# Antibody substitutions against a rhodanese-like protein

The target is the rhodanese-like domain-containing protein of *Malacoplasma iowae*.

Target sequence: MKNITWKSVLEKQNKDNVIVDIRDKETFDQLKINNDVINLNKDMIDNNQINLDKSKKYYIYCNRGMKSKEITEKLSKMGYDTSNIEGGYQEYIKNKK

Starting Fv, with VH and VL each numbered sequentially: VH: EVKLEESGGGLVQPGGSMKLSCVASGFNFKDKDMNWVRQSPEKGLDWVAEIDEGFSTPVTHYAESVKGRFTISRDDSKNSVYLQMNNLRPEDTGIYYCTPLSFLKGYWGQGTLVTVSA VL: DVVMTQTPLSLPVSLGDQASISCRSSQSLLLDNGISILHWFLQKPGQSPKLLIYKASDRFSGVPERFSGSGSGTDFTLKISRVEAEDLGVYFCSQVMLLPITFGGGTKLEIK

A model of the two together, with the target as the first chain:
Amino acid sequence: MKNITWKSVLEKQNKDNVIVDIRDKETFDQLKINNDVINLNKDMIDNNQINLDKSKKYYIYCNRGMKSKEITEKLSKMGYDTSNIEGGYQEYIKNKK
Amino acid sequence: EVKLEESGGGLVQPGGSMKLSCVASGFNFKDKDMNWVRQSPEKGLDWVAEIDEGFSTPVTHYAESVKGRFTISRDDSKNSVYLQMNNLRPEDTGIYYCTPLSFLKGYWGQGTLVTVSA
Amino acid sequence: DVVMTQTPLSLPVSLGDQASISCRSSQSLLLDNGISILHWFLQKPGQSPKLLIYKASDRFSGVPERFSGSGSGTDFTLKISRVEAEDLGVYFCSQVMLLPITFGGGTKLEIK
């Protein structure tokens, strides 16, 4: 399983390096880190609505950085190129510019 | 309507054990982080534990004062969260609330009283 | 840990008065998007806490307009424009941004 820091992932973010928020839809809509982040919440995952492109790289975060480790591992086993963002949203808040 | 019903409290001697339960309804329980918060006259409101929504294994977090003694768990099929409390101390006395306390919301149950006294 | 400090501890009022309660955090609760993650709760006598304000200034569903929250970063204020009997109780501020979640010591709003 691959891990990455917020500093590194924010420098890489583009159409082929996509940040994924796995928090619930309401939290995503109000507190996503920027407008280019996509949501892959528990309801979507439970219903097999994983509409990701295997040619892209995905960087996964949750609130505390622990749930995203599990999802990163799961998605990697499904053939996606995924990395866990260390510390999740809590770490992003601590390191705001 | 959101409802949270805590139960399982009572009188227990120091060193004893007790399990609290909370049944939730009126929201999408499986998608929410759940917390136990306790209230006493001496300490006021005091966060105890959080259990995150899990995709297979929920992640847990504990206040330092309860680490190693308390275990939070959940059963999404029953819309329930639990708090197993071991090696109880008098300072654990208080009203224990089950709460989906998050950045955008904070519902509280009516609480269940835990009294730890010789 | 983020320390939450409320003042005053007791606030005696007459019905119809304006009331103002202060909360300070030991660390900034401000996010990059300008939102501060600060909650206000009211615990009426014999009841559990109920959410009044989230994101420092947003009223929760069903909360009357006489309640308003303001402030950002480390300094926050809850105001009640005209106190009613149903507003009596203990007010708590809380930060839920970082673990451990922490609460202010409370402000008791009571009739003088």
């Amino acid at each position: 399983m691959k891990n990455i820091t917020w500093k590194s992932v924010l420098e890489k973010q583009n159409k082929d390096n996509v940040i994924v928020d796995i928090r619930d839809k309401e939290t995503f809509d109000q507190l996503k880190i920027n407008n280019d982040v996509i949501n892959l919440n528990k309801d979507m995952i439970d219903n097999n609505q994983i509409n990701l492109d295997k040619s892209k790289k995905y960087y996964i975060y949750c609130n505390r950085g622990m749930k995203s480790k599990e999802i990163t591992e799961k998605l990697s086993k499904m053939g996606y190129d995924t990395s866990n963002i260390e510390g999740g949203y809590q770490e992003y808040i601590k390191n705001k510019k | 309507e959101v409802k949270l019903e805590e139960s399982g409290g009572g009188l227990v001697q120091p060193g004893g054990s007790m399990k609290l339960s909370c049944v939730a309804s009126g929201f999408n329980f499986k998608d929410k982080d759940m917390n136990w918060v306790r209230q006493s006259p001496e300490k006021g409101l005091d966060w105890v534990a959080e259990i995150d929504e899990g995709f297979s294994t929920p992640v847990t977090h504990y206040a330092e004062s309860v680490k190693g003694r308390f275990t939070i768990s959940r059963d999404d099929s029953k819309n329930s969260v639990y708090l197993q409390m071991n090696n109880l101390r008098p300072e654990d006395t208080g009203i224990y609330y089950c709460t989906p306390l998050s950045f955008l919301k904070g519902y509280w149950g009516q609480g269940t009283l835990v009294t730890v006294s010789a | 840990d983020v320390v939450m400090t409320q003042t005053p501890l007791s606030l005696p009022v007459s019905l119809g008065d304006q009331a103002s309660i202060s909360c300070r955090s030991s660390q900034s609760l401000l996010l990059d998007n300008g939102i501060s993650i600060l909650h206000w709760f009211l615990q009426k006598p014999g009841q559990s806490p109920k959410l009044l304000i989230y994101k420092a200034s947003d009223r929760f569903s069903g909360v009357p307009e006489r309640f308003s929250g303001s402030g950002s970063g480390t300094d926050f204020t809850l105001k009640i424009s005209r106190v009613e009997a149903e507003d009596l109780g203990v007010y708590f501020c809380s930060q839920v941004m970082l673990l451990p979640i922490t609460f202010g010591g409370g402000t008791k709003l009571e009739i003088k």

All structures here are modeled, so every effect on binding is a prediction, not a measurement.

## Design 1

VH Phe55Tyr with VL Leu98Tyr leaves predicted affinity about the same. VH Tyr55 keeps the old ring's contacts with target Lys42, Ile45, Lys67 and Ile71, adding a hydrogen bond to the Lys42 backbone. VL Tyr98 trades target Gln90 and Lys94 for Ile93. The starting Fv remains the parent.

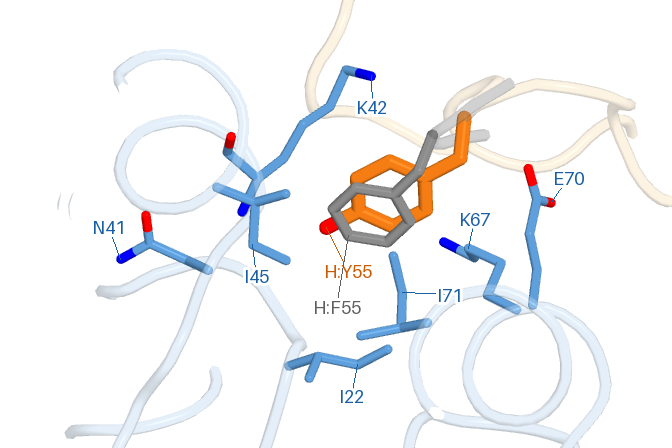
VH Phe55Tyr near target Lys42, Ile45, Lys67 and Ile71, with the old side chain gray, the new one orange and target residues blue. In every panel, a dashed line is a polar contact in that particular model; the description keeps to bonds found in a majority of the models.

## Design 2

VH Glu53Gly, VH Leu104His and VL Asp32Asn make a far poorer predicted binder. In the parent, VH Glu53 pairs with target Lys67, VH Leu104 rests against Glu26, Gln30 and Leu31, and VL Asp32 meets Tyr92 and Lys96. The variant cannot be placed reliably on the target, so which loss matters is unknown. The parent stays.

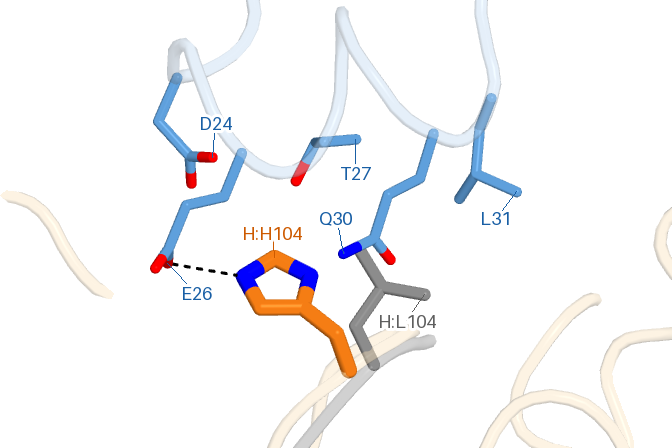
VH Leu104His beside target Glu26, Gln30 and Leu31.

## Design 3

With VH Asp31Arg, VH Glu53Tyr and VL Leu99Glu, predicted affinity is far higher. VH Arg31 replaces a like-charge approach to target Asp43 with salt bridges to Asp43 and Asp46, though it lies near the positive Lys42. VH Tyr53 gives up a salt bridge to target Lys67 and leans on Lys42.

In CDR-L3, where leucine simply lay against target Arg64, VL Glu99 forms a salt bridge and hydrogen-bonds to Asn63 and Gln90. An acid plausibly suits this polar, positive patch, but no substitution can be credited alone. This design becomes the parent.

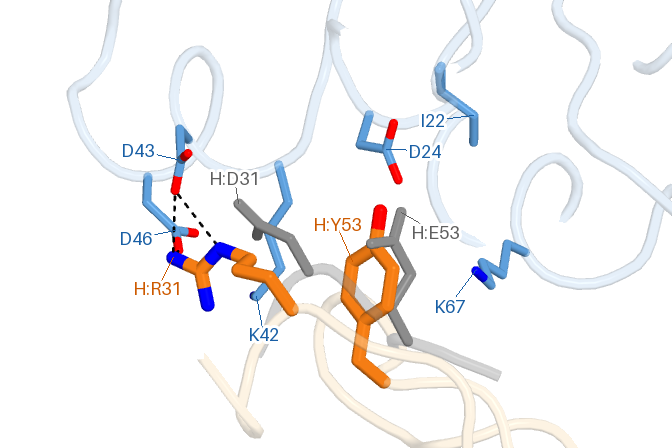
VH Asp31Arg and Glu53Tyr near target Lys42, Asp43, Asp46 and Lys67.

## Design 4

Predicted affinity is lower with VH Phe55Asn and VH Lys105Arg. The CDR-H2 phenylalanine reaches a patch including target Ile22, Ile45 and Ile71, whereas asparagine meets only Lys67 and Glu70. VH Arg105 gains a salt bridge to target Glu26, which perhaps cannot offset losing the ring. Neither is kept.

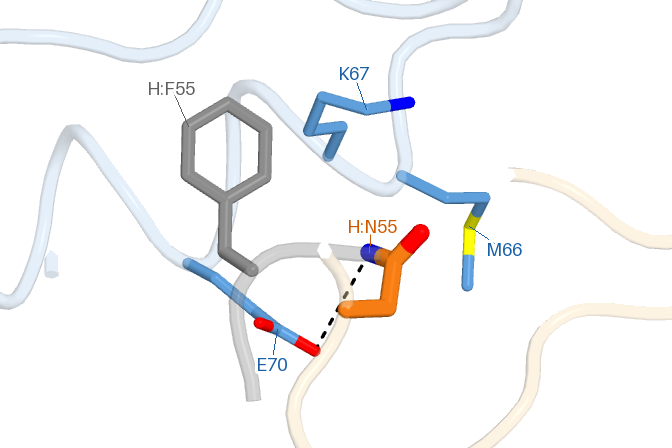
VH Phe55Asn near target Met66, Lys67 and Glu70, with the old binder overlaid on the new pose.

## Design 5

Combining VH Tyr53His, Phe55Ile and Leu104Ile gives a far poorer predicted binder. VH His53 leaves target Lys42 for a backbone hydrogen bond with Lys67, and VH Ile104 exchanges Glu26 for Leu31. VH Ile55 touches only target Glu70, suggesting that a greasy side chain cannot simply stand in for an aromatic one. The parent is unchanged.

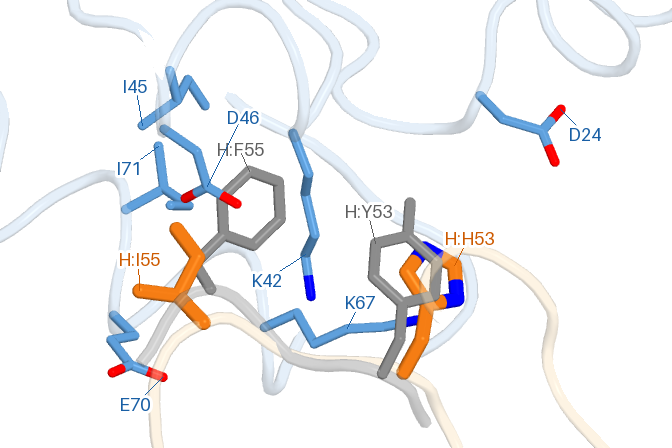
VH Phe55Ile and Tyr53His near target Lys42, Ile45, Lys67 and Glu70.

## Design 6

VH Ser56Thr, VH Phe103Tyr and VL Glu99Leu together lower predicted affinity. VH Thr56 preserves the hydrogen bonds to target Glu70, and VH Tyr103 still lies against Leu31 and Tyr89. VL Leu99 loses the salt bridge to target Arg64 and the hydrogen bond to Asn63, making it the likeliest cause. All three are dropped.

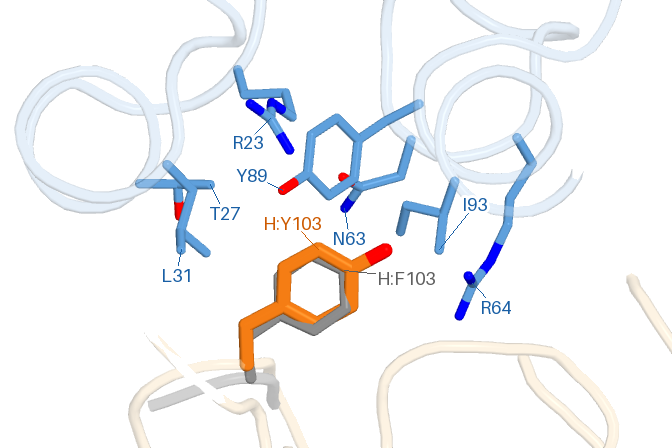
VH Phe103Tyr among target Leu31, Asn63 and Tyr89.

## Design 7

The design carrying VH Asp52Lys, VH Phe55Trp and VL Asn33Arg is a far poorer predicted binder, with no trustworthy model of the complex. VH Asp52 pairs with target Lys67 in the parent, so lysine may be repelled there. The larger residues could also disturb the VH Phe55 patch or the hydrogen bond from VL Asn33 to the target Gln30 backbone. The parent stands.

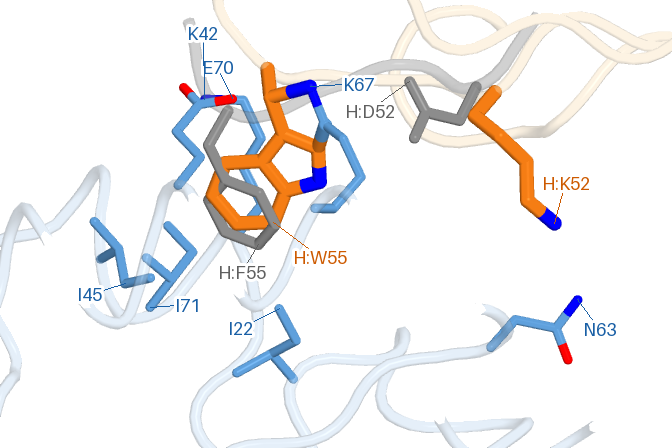
VH Phe55Trp and Asp52Lys near target Ile45, Lys67 and Ile71.

## Design 8

After VH Gly54Leu and VH Phe103Tyr, predicted affinity is essentially unchanged. VH Leu54 only grazes target Lys42. VH Tyr103 keeps target Leu31 and Tyr89 and adds hydrogen bonds to Asn63 and Gln90, with no net benefit. Its apparent tolerance strengthens the suspicion against VL Glu99Leu in design 6. Neither substitution is adopted.

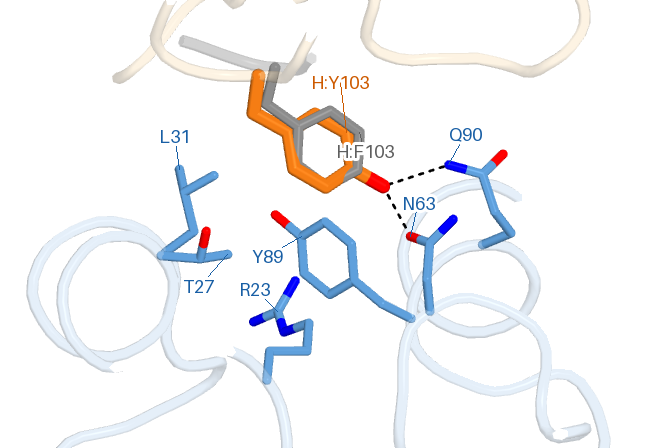
VH Phe103Tyr beside target Leu31, Asn63, Tyr89 and Gln90.

## Design 9

VH Tyr53Glu, VH Leu104Tyr and VL Glu99Tyr yield far lower predicted affinity. They remove the ring against target Lys42, add bulk beside Glu26 and Gln30, and take away an acid paired with Arg64. The modeled placement is too uncertain to separate these effects, and the parent is retained.

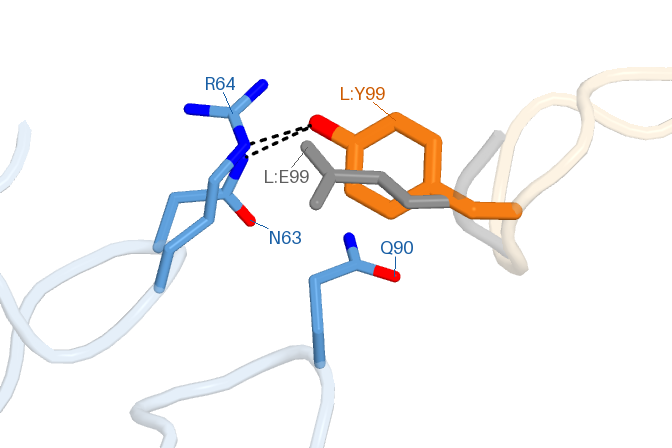
VL Glu99Tyr near target Asn63, Arg64 and Gln90.

## Design 10

A poorer predicted binder results from VH Ser56Lys, VH Phe103Gln and VL Glu99Tyr. VH Lys56 loses serine's side-chain hydrogen bond to target Glu70 and forms no salt bridge in return. VH Gln103 retains only target Leu31. VL Tyr99 still touches target Arg64 but cannot balance its charge. Any of these losses could contribute, and none of the substitutions is kept.

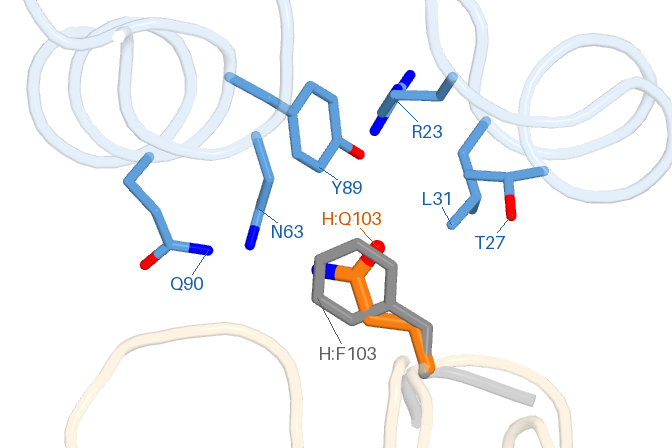
VH Phe103Gln near target Thr27, Leu31 and Tyr89.

## Design 11

With VH Lys32Tyr, VH Thr57Ile and VL Glu99Leu, predicted affinity is lower. Neither VH position engages the target much, before or after. VL Leu99 stays against target Arg64 but loses glutamate's salt bridge and hydrogen bonds, again pointing to the value of the acid. Design 3 remains the parent.

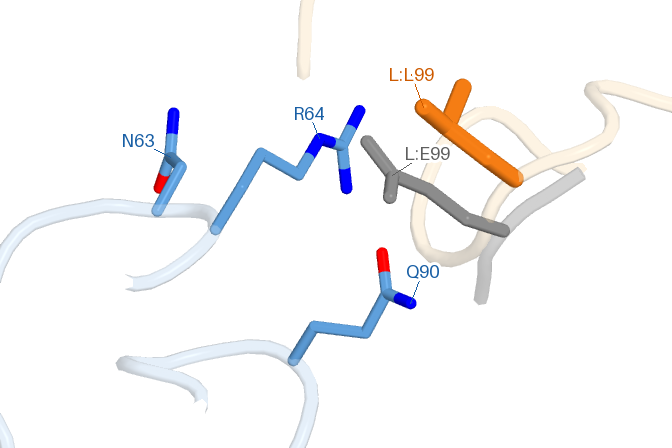
VL Glu99Leu beside target Asn63, Arg64 and Gln90.

## Design 12

VH Phe55Tyr, VL Val96Ile and VL Leu98Tyr make a better predicted binder. The Fv settles in a shifted position: VH Tyr55 touches only target Lys67, and VH Ser56 loses its bonds to Glu70. Meanwhile VH Lys32 gains a salt bridge to target Asp24, and VL Asn33 hydrogen-bonds to the backbone of target Lys32.

VL Ile96 only brushes target Gln30 and Leu31, and VL Tyr98 keeps leucine's contact with Ile93, so local contacts do not explain the gain. Both tyrosines were neutral as a pair in design 1, but the different parent prevents crediting VL Ile96. This is the new parent.

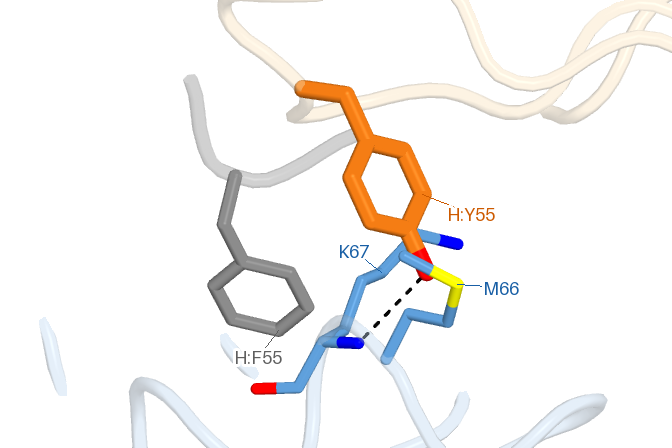
VH Phe55Tyr near target Met66 and Lys67, with the old binder overlaid on the new pose.

## Design 13

Predicted affinity is far lower with VH Lys32Gln and VL Ile37Leu. In this parent, VH Lys32 bridges to target Asp24 and Glu26, and neutral glutamine holds neither. VL Leu37 keeps target Leu31 but loses Gln30, while nearby VL Asn33 lets go of the target's Lys32 and Asn34. Both the lost charge and the loosened CDR-L1 may matter. The parent stays.

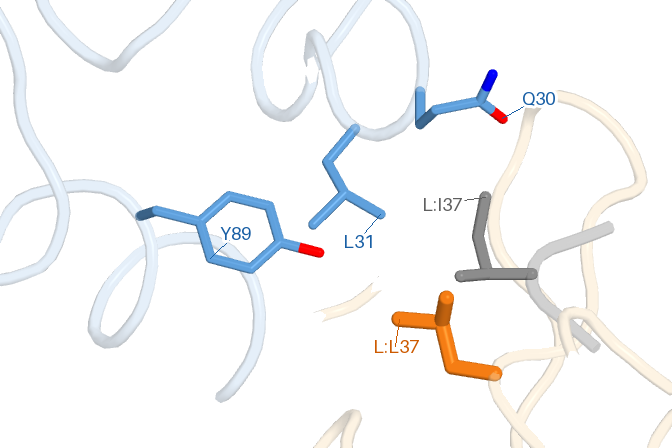
VL Ile37Leu beside target Gln30, Leu31 and Tyr89.

## Design 14

VH Gly54Ser, VL Asp32Glu and VL Glu99Lys produce a far poorer predicted binder that has no dependable modeled position. VL Lys99 would bring a positive charge to target Arg64, a plausible cause. Lengthening VL Asp32 might also upset its bonds to target Tyr92 and Lys96, whereas VH Gly54 has no lasting contact to lose. All three are discarded.

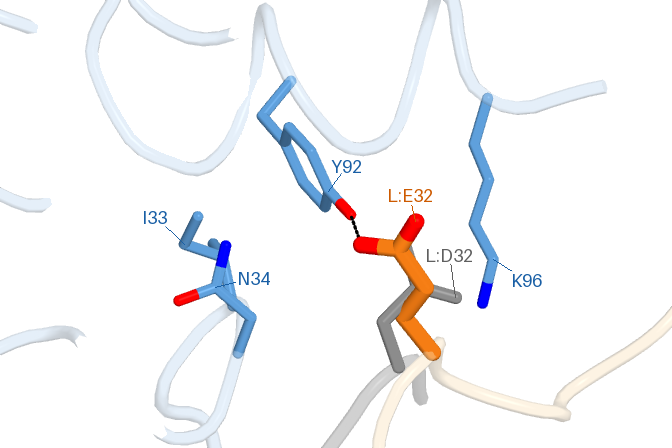
VL Asp32Glu near target Tyr92 and Lys96.

## Design 15

VH Tyr53Leu, Phe103Ser and Leu104Phe leave predicted affinity about level. VH Leu53 largely withdraws from target Lys42 and Lys67, VH Ser103 only skims Glu26, and VH Phe104 keeps Glu26 but loses Gln30. The contacts do not explain why these losses cost so little, though the rings at VH 53 and 103 may be dispensable in this pose. The parent is unchanged.

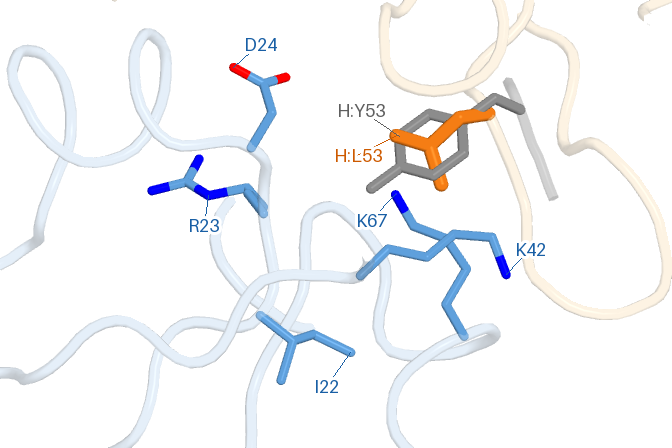
VH Tyr53Leu near target Asp24, Lys42 and Lys67.

## Design 16

With VH Arg31Asp and VL Ile35Phe, predicted affinity is higher. The restored VH Asp31 gives up salt bridges to target Asp43 and Asp46, now like-charged neighbors, and pairs with Lys42 instead. This mixed patch seems able to accept either charge. VL Phe35 lies against target Gln30, which isoleucine scarcely reached, and may supply some of the gain, although it is not tested alone. This design becomes the parent.

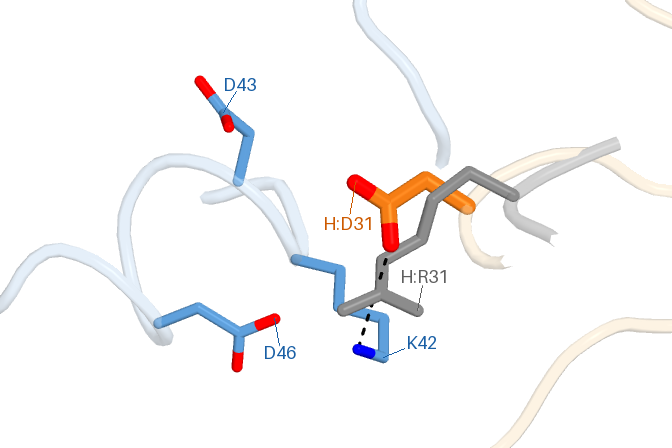
VH Arg31Asp among target Lys42, Asp43 and Asp46.

## Design 17

VH Tyr53Glu, VL Asp32Asn and VL Glu99Met give a poorer predicted binder. VH Glu53 gains a salt bridge to target Lys67 but loses Lys42 and a hydrogen bond to the Asp24 backbone. VL Asn32 keeps target Tyr92 yet loses the salt bridge to Lys96, and VL Met99 hardly reaches Arg64. Removing both VL acids probably contributes, and the parent is retained.

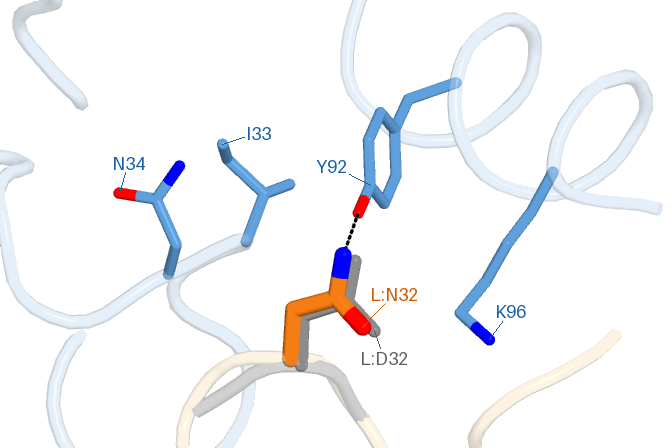
VL Asp32Asn beside target Tyr92 and Lys96.

## What the target wants

Design 16 is the best overall and a far better predicted binder than the start. It carries VH Glu53Tyr and Phe55Tyr, with VL Ile35Phe, Val96Ile, Leu98Tyr and Leu99Glu.

Final sequence: VH: EVKLEESGGGLVQPGGSMKLSCVASGFNFKDKDMNWVRQSPEKGLDWVAEIDYGYSTPVTHYAESVKGRFTISRDDSKNSVYLQMNNLRPEDTGIYYCTPLSFLKGYWGQGTLVTVSA VL: DVVMTQTPLSLPVSLGDQASISCRSSQSLLLDNGFSILHWFLQKPGQSPKLLIYKASDRFSGVPERFSGSGSGTDFTLKISRVEAEDLGVYFCSQIMYEPITFGGGTKLEIK

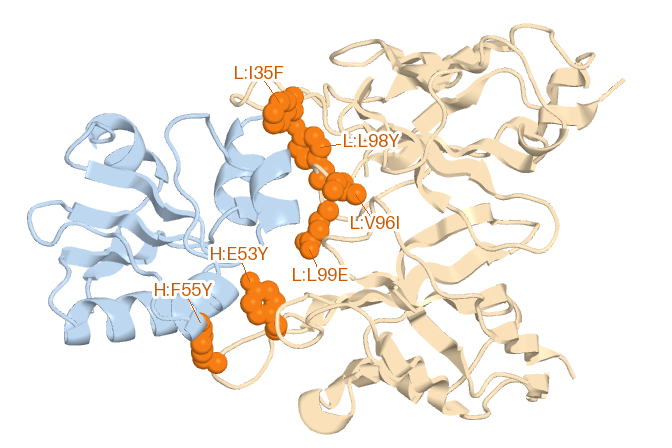
The final complex, with the target pale blue, the binder pale orange and side chains that differ from the start as orange spheres.

The predictions most consistently favor glutamate at VL 99, facing target Arg64. Every design replacing it fares worse, always alongside other substitutions. The same holds for VL Asp32, facing target Tyr92 and Lys96. They also favor keeping VH Lys32 near target Glu26. VH Asp33 and Glu50, never varied, supply salt bridges to target Lys67 and Arg64.

Around these charges, the models favor phenylalanine or tyrosine at VH 55, near target Lys42 and Ile71. The best design also has nonpolar side chains at VL 35 and 37 against target Gln30 and Leu31, tyrosine at VL 98 against Ile93, and VL Asn33 bonding to the target backbone. VH 31, 53 and 103 appear more flexible.

The predictions argue against neutral or positive residues in place of the VL acids, lysine at VH 52 beside target Lys67, and nonaromatic residues at VH 55. Because substitutions always come in combination, each preference remains an inference.